# A Minibinder Against a Bacterial DUF6948 Protein

A tryptophan in a surface loop, with an arginine and other aromatic residues nearby, marks the binding site on this bacterial DUF6948 domain-containing protein. The binder is a helical protein of 63 residues. All structures and binding outcomes here are computer predictions, not measurements.

Target sequence: MIGKTCIIRTNSAGVFLGTVKERKGKEVLLTDARRIWYWDGAATLSQLANEGTSKPGNCKFPAPVAEVLLTEAIEIIPATEAAIASIAAVPAWKK

Starting binder: MDEDELSPDDQEMVEFVFDNIPDLEEAQQMALKMARQNGIANIERFMRLFVRYWREMARAREQ

Here is the predicted structure of the unmutated complex.
Amino acid sequence: MIGKTCIIRTNSAGVFLGTVKERKGKEVLLTDARRIWYWDGAATLSQLANEGTSKPGNCKFPAPVAEVLLTEAIEIIPATEAAIASIAAVPAWKK
Amino acid sequence: MDEDELSPDDQEMVEFVFDNIPDLEEAQQMALKMARQNGIANIERFMRLFVRYWREMARAREQ
């Protein structure tokens, strides 16, 4: 997992896409992370990680952050290159 | 008398919803979809906090 870009589900902080820099227990330090506040165009996180989104305009993601420490990761799914590119194409939901 | 609060990231999400969805009922529908997808354990608590933060922002805008 270290050095791979993954989708991470957390116990209480939602879902992120990011590159795993460190892991310790349930803690995951991500770089170039993006919160997935709301996704459409995929039925599950597994599909999102494998294929990305078929409806990028319906997704609601903020701009990426350089780092975030997630303190209670419960699911870490490596993303394919296609999925990473698909998610990167989602415009930031901005003011 | 400790009160529940949303995380800083969730507070930012409420701010974006407030700025982009001016109708409270529509904003609540979007927030519920987000909460369900994000696996929020206590959706009722989350929705109560969402409405509180939304209303606080609406009140501040009036000033």

The binder's first helix lies against the target's Arg35, Trp37 and Trp93, while its second reaches Tyr38, Trp39 and Lys60. Each variant is made from the running best and compared with it. Replaced residues always belong to the binder, and their contact partners to the target.

## Variant 1

Histidine goes in place of Lys33, which rests on Tyr38, and leucine in place of Asn38, which touches Gly14 and hydrogen-bonds to Arg35 and the backbone of Val15 and Trp37. Predicted affinity decreases, and no reliable pose emerges. Leucine cannot form side-chain hydrogen bonds, a possible cost beside exposed backbone.

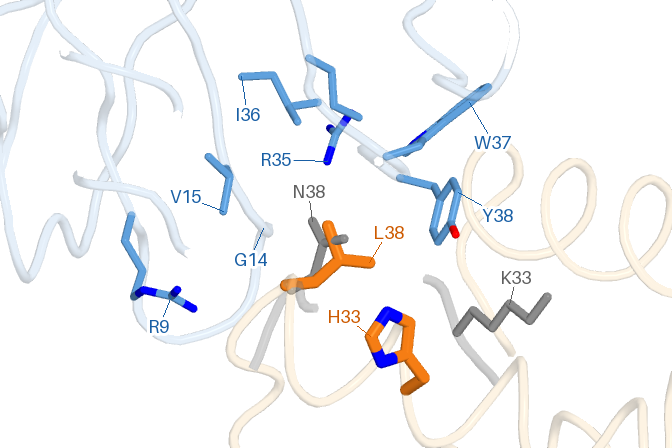
Leucine in place of Asn38 and histidine in place of Lys33 near Gly14, Arg35, Trp37 and Tyr38, with old side chains gray, new ones orange and target residues blue. Each close-up shows one of several predicted models, with close polar atoms joined by dashes; the discussion ignores those that don't recur across predictions.

## Variant 2

Asparagine appears in place of both Asp10, a salt-bridge partner of Arg35, and Met13, which lies against Trp37. The pair is predicted to diminish binding and leaves the pose uncertain. Losing either the charge or the nonpolar cover for the tryptophan could be responsible.

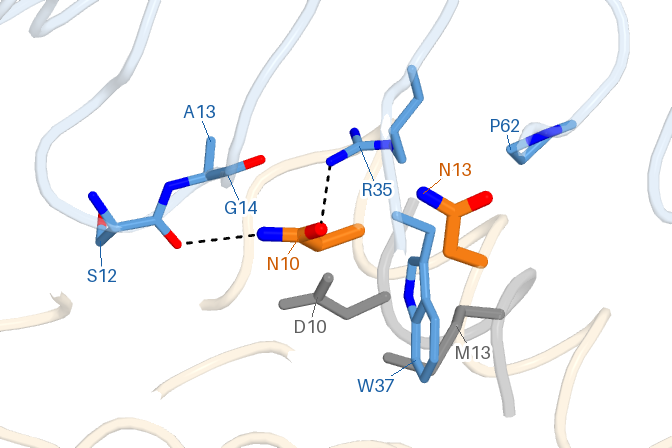
Asparagine in place of Asp10 and Met13, near Arg35 and Trp37.

## Variant 3

This variant has tyrosine in place of Met13, beside Trp37, and lysine in place of Phe16, which contacts Trp37, Trp93 and Lys94. Predicted affinity decreases, with no dependable placement. Lysine may be unwelcome between aromatic rings and near the target's own lysines.

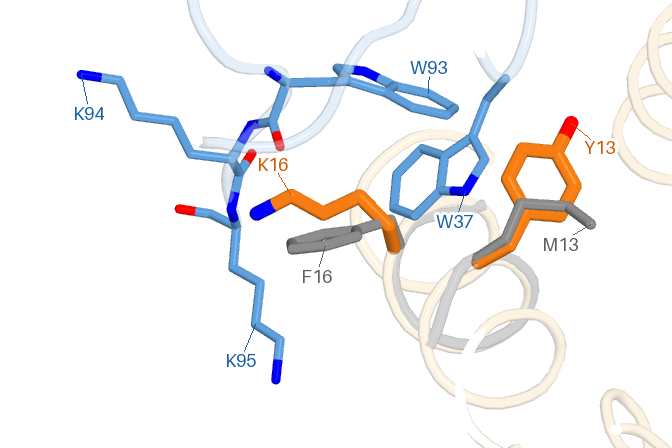
Tyrosine in place of Met13 and lysine in place of Phe16, overlaid on the earlier pose near Trp37, Trp93 and Lys94.

## Variant 4

Arginine stands in place of Glu12, which touches Trp37, and leucine in place of Asn20, which touches Trp93. The replacements are predicted to diminish binding, and the pose is unresolved. The charge reversal plausibly suits this arginine- and lysine-rich site poorly.

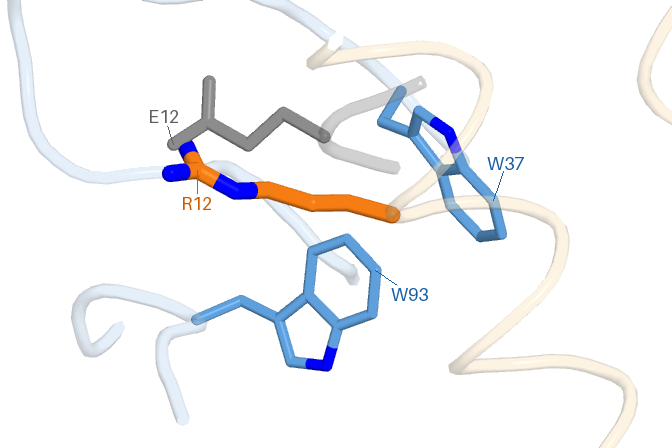
Arginine in place of Glu12, with Trp37 and Trp93.

## Variant 5

Valine goes in place of Phe16, glycine in place of Ala31 and glutamine in place of Asn38. Phe16 meets both tryptophans and Lys94, Ala31 has no steady partner, and Asn38 bonds to Arg35 and nearby backbone. Predicted affinity increases greatly, making this the running best.

Val16 keeps the same partners, while Gln38 retains only Gly14. Elsewhere, Asp19 reaches Lys95, Ile21 reaches Trp93 and Asn20 bonds to the Lys94 backbone, though the Asp9–Trp37 and Met34–Tyr38 contacts lapse. The smaller valine may let the helix settle closer, but no replacement can be credited alone.

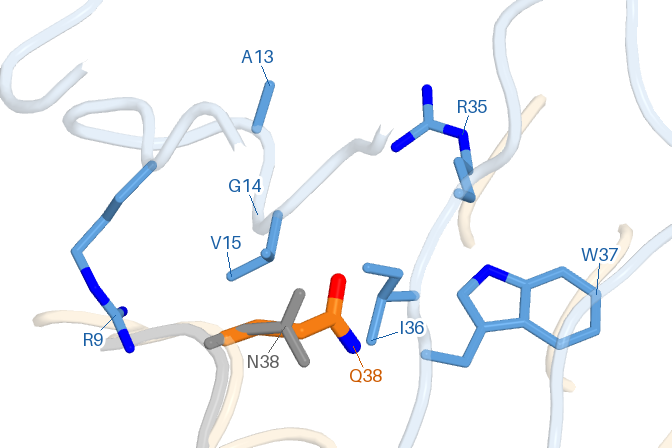
Glutamine in place of Asn38, near Gly14, Val15, Arg35 and Trp37.

## Variant 6

Proline is put in place of Asp9, which forms a salt bridge with Arg35, and glycine in place of Ile21, a loop residue against Trp93. Predicted affinity decreases sharply. Pro9 only grazes Arg35, Gly21 has no lasting contact, and Asn20 loses its bond to Lys94. Giving up contacts at both ends of the first helix probably loosens it.

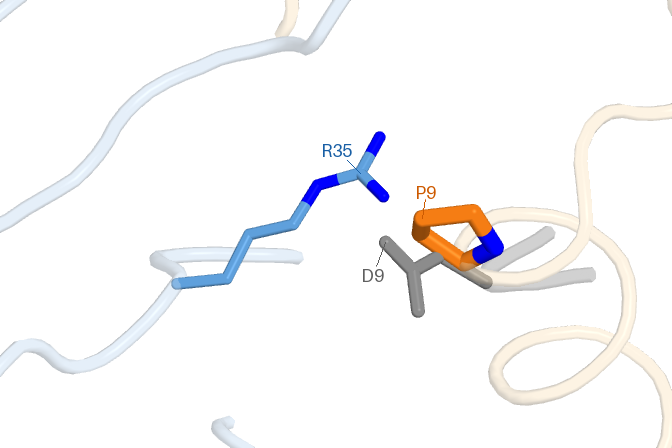
Proline in place of Asp9, beside Arg35.

## Variant 7

Here glutamate is in place of both Asp19, next to Lys95, and Lys33, next to Tyr38. Lysine is in place of Met34, which contacts Trp37, Lys60 and Trp93. These changes are predicted to diminish binding severely, and no trustworthy pose remains. Lys34 is a likely culprit, bringing positive charge into an aromatic patch beside Lys60.

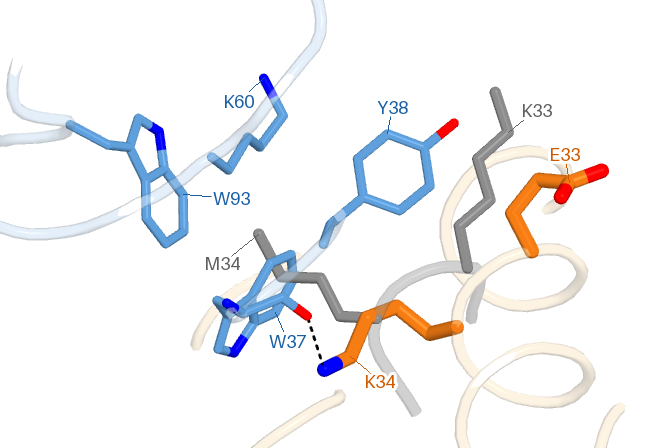
Lysine in place of Met34 and glutamate in place of Lys33, near Trp37, Tyr38, Lys60 and Trp93.

## Variant 8

Leucine goes in place of Lys33, on Tyr38, and threonine in place of Gln38, on Gly14. A large decrease in predicted affinity follows, with the binder's position uncertain. Threonine is short and branched, and may both miss the target's backbone and weaken the helix.

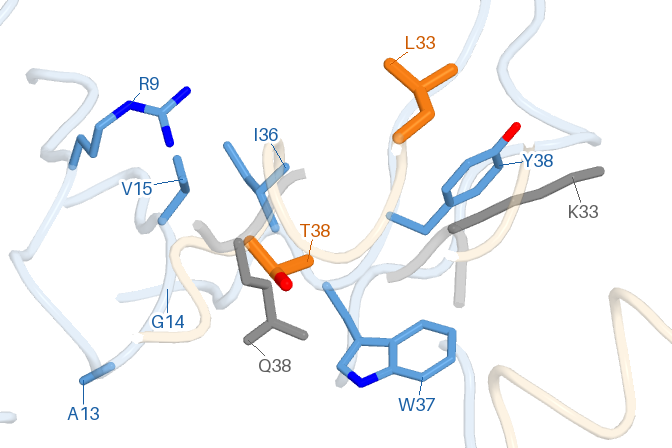
Threonine in place of Gln38 and leucine in place of Lys33, near Gly14, Trp37 and Tyr38.

## Variant 9

The replacements are valine in place of Ile21 (on Trp93), glutamine in place of Lys33 (on Tyr38) and phenylalanine in place of Gln37. Gln37 touches Tyr38 and Trp39, bonds to the Trp39 backbone, and bonds to Arg9 through its own backbone. Predicted affinity decreases steeply, without a credible pose. Phenylalanine lacks the side-chain amide, which may matter here.

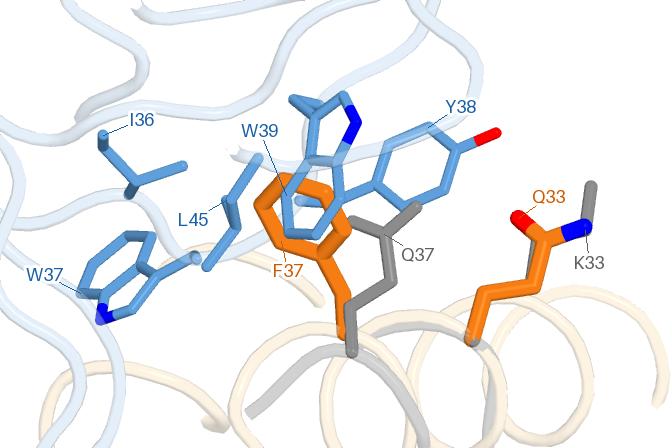
Phenylalanine in place of Gln37 and glutamine in place of Lys33, overlaid on the earlier pose near Tyr38 and Trp39.

## Variant 10

Alanine is in place of Val17, which touches Trp93, and glutamate in place of Met30, which lies on Tyr38 and Lys60. Glutamine is in place of Gly39, a loop residue that brushes Arg9 and Asn11. The set is predicted to diminish binding greatly, leaving no firm pose. Lost nonpolar surface could explain this, as could losing a flexible glycine between helices.

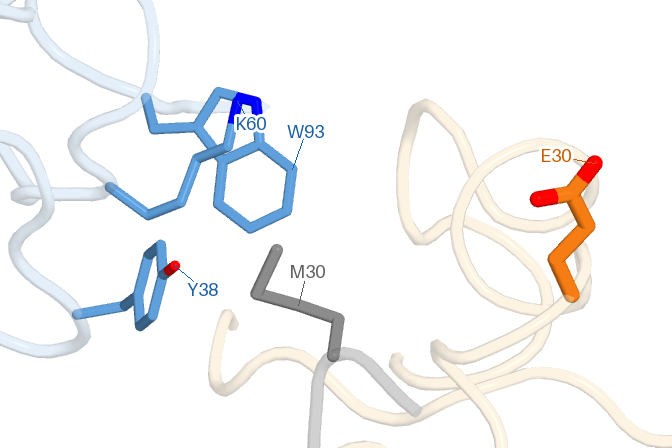
Glutamate in place of Met30, overlaid on the earlier pose near Tyr38, Lys60 and Trp93.

## Variant 11

Histidine goes in place of Glu15 and proline in place of Asp19. Both acids touch Lys95, Glu15 through a salt bridge. Predicted affinity decreases markedly, and the pose becomes unreliable. Besides the lost charges, proline probably disrupts the first helix.

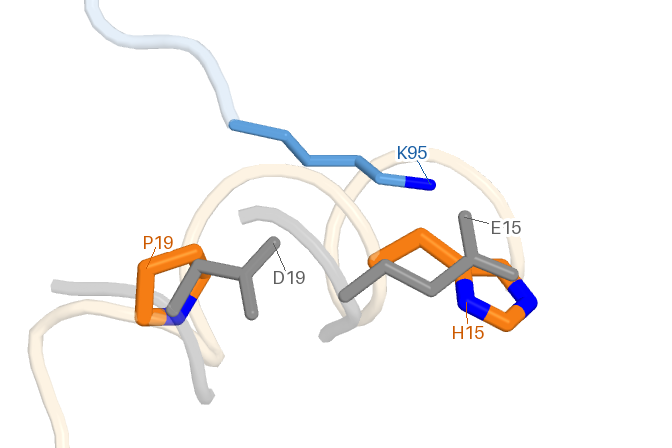
Histidine in place of Glu15 and proline in place of Asp19, overlaid on the earlier pose beside Lys95.

## Variant 12

This variant has phenylalanine in place of Asp9, the salt-bridge partner of Arg35, and leucine in place of Val17, against Trp93. The pair is predicted to boost binding and becomes the running best.

Phe9 spreads across Ser12, Ala13, Gly14, Arg35 and Trp37, and Leu17 stays on Trp93. Glu12 now pairs with Arg35 and touches Trp37, and Met34 regains Tyr38, while some contacts with Lys94 and Lys95 lapse. The small loop residues seem to leave room for a ring, although leucine may share the credit.

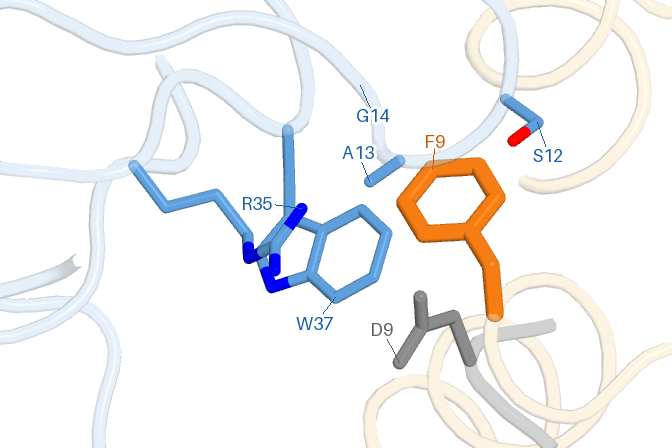
Phenylalanine in place of Asp9 near Ser12, Ala13, Gly14, Arg35 and Trp37, with the old binder overlaid on the new pose.

## Variant 13

Asparagine goes in place of Phe9, with its broad contact around Gly14 and Arg35, and tyrosine in place of Val16, between Trp37 and Trp93. Predicted affinity decreases heavily, and no convincing pose is found. Asparagine would cover less surface, while tyrosine may crowd the tryptophans.

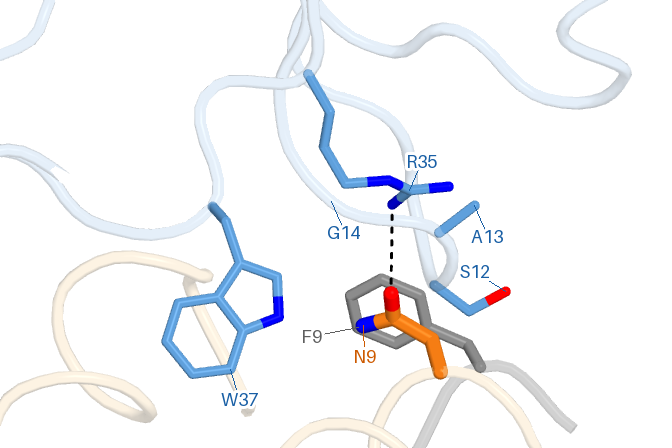
Asparagine in place of Phe9, near Gly14, Arg35 and Trp37.

## Variant 14

Glutamate is in place of Asp10 and arginine in place of Gln11. Neither old residue steadily touches the target in the running best. Predicted affinity increases, and both replacements are carried forward. The new residues make no steady contact either, so the interface offers no explanation. Both favor helices and may stabilize the binder itself.

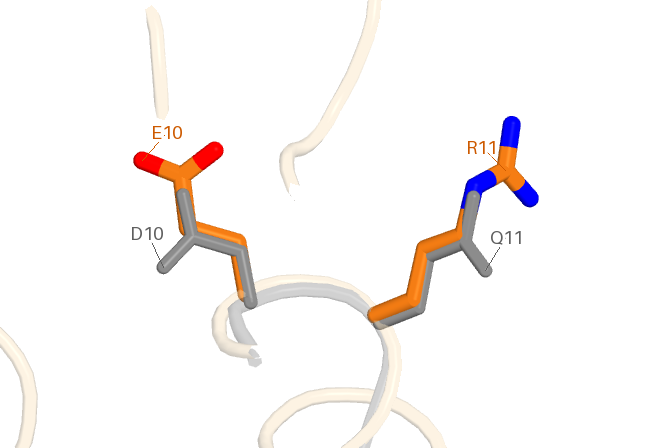
Glutamate in place of Asp10 and arginine in place of Gln11, with no target residue close enough to draw.

## Variant 15

Tyrosine goes in place of Phe9, phenylalanine in place of Met13 and valine in place of Gln37. The first two old residues share Trp37, and Gln37 bonds to Arg9 and Trp39. The combination is predicted to diminish binding substantially, with no assured pose. Added bulk around Trp37 or the missing amide could be the cause.

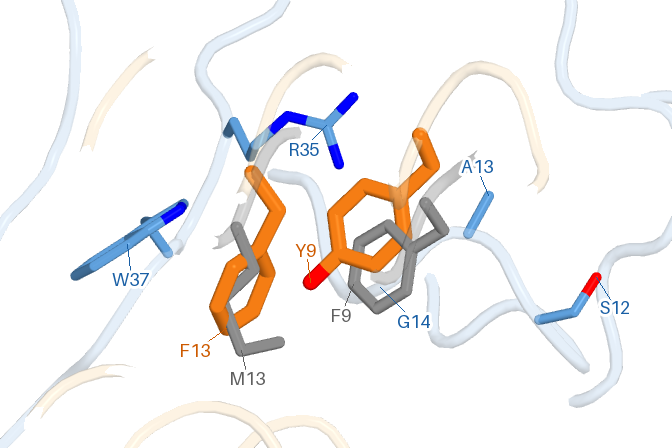
Tyrosine in place of Phe9 and phenylalanine in place of Met13, near Gly14, Arg35 and Trp37.

## Variant 16

Glutamine is in place of Met1, glutamate in place of Ile21 and valine in place of Ile43, none of which now has a steady target contact. Predicted affinity is essentially unchanged, and the running best stands. Glu21 only skims Trp93, and the others stay clear, suggesting these positions are peripheral.

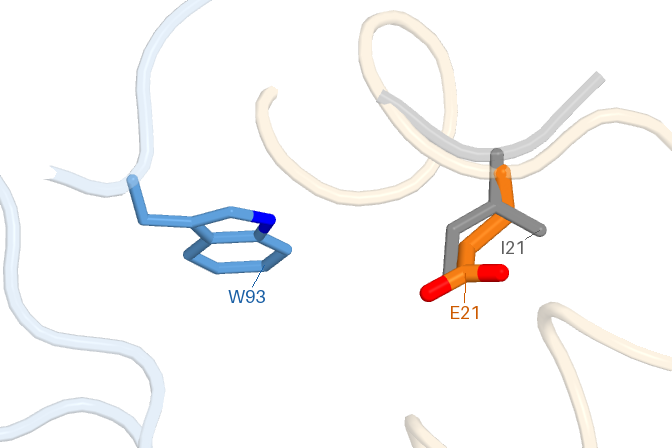
Glutamate in place of Ile21, beside Trp93.

## What the target wants

Variant 14 is the best design overall, with a confidently modelled interface and far higher predicted affinity than the start. It carries Phe9, Glu10, Arg11, Val16, Leu17, Gly31 and Gln38.

Final binder: MDEDELSPFEREMVEVLFDNIPDLEEAQQMGLKMARQQGIANIERFMRLFVRYWREMARAREQ

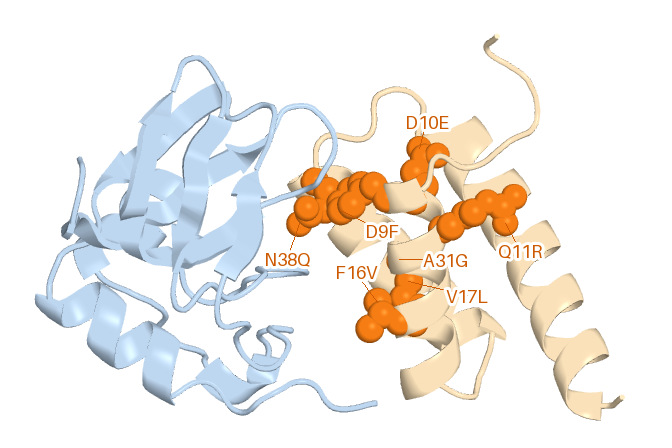
The final complex, with the target pale blue, the binder pale orange and side chains that differ from the start as orange spheres.

The predictions favor nonpolar cover for the target's aromatic residues. On the binder, this means phenylalanine at 9 against Gly14, Arg35 and Trp37, methionine at 13, compact valine at 16 and leucine at 17. Met30, Met34 and the long side chain of Lys33 cover the target's Tyr38.

Polar binder residues complete the modelled interface. Glu12 pairs with Arg35, while the amides of Asn20, Gln37 and Gln38 bond to target backbone at Lys94, Trp39, and Ile36 and Trp37, respectively.

Because replacements were always combined, individual preferences remain inferences. The predictions argue against charge at binder positions 16, 30 and 34, rings at 13 and 16, positive charge at 12, proline in the first helix, and loss of the amides at 37 and 38.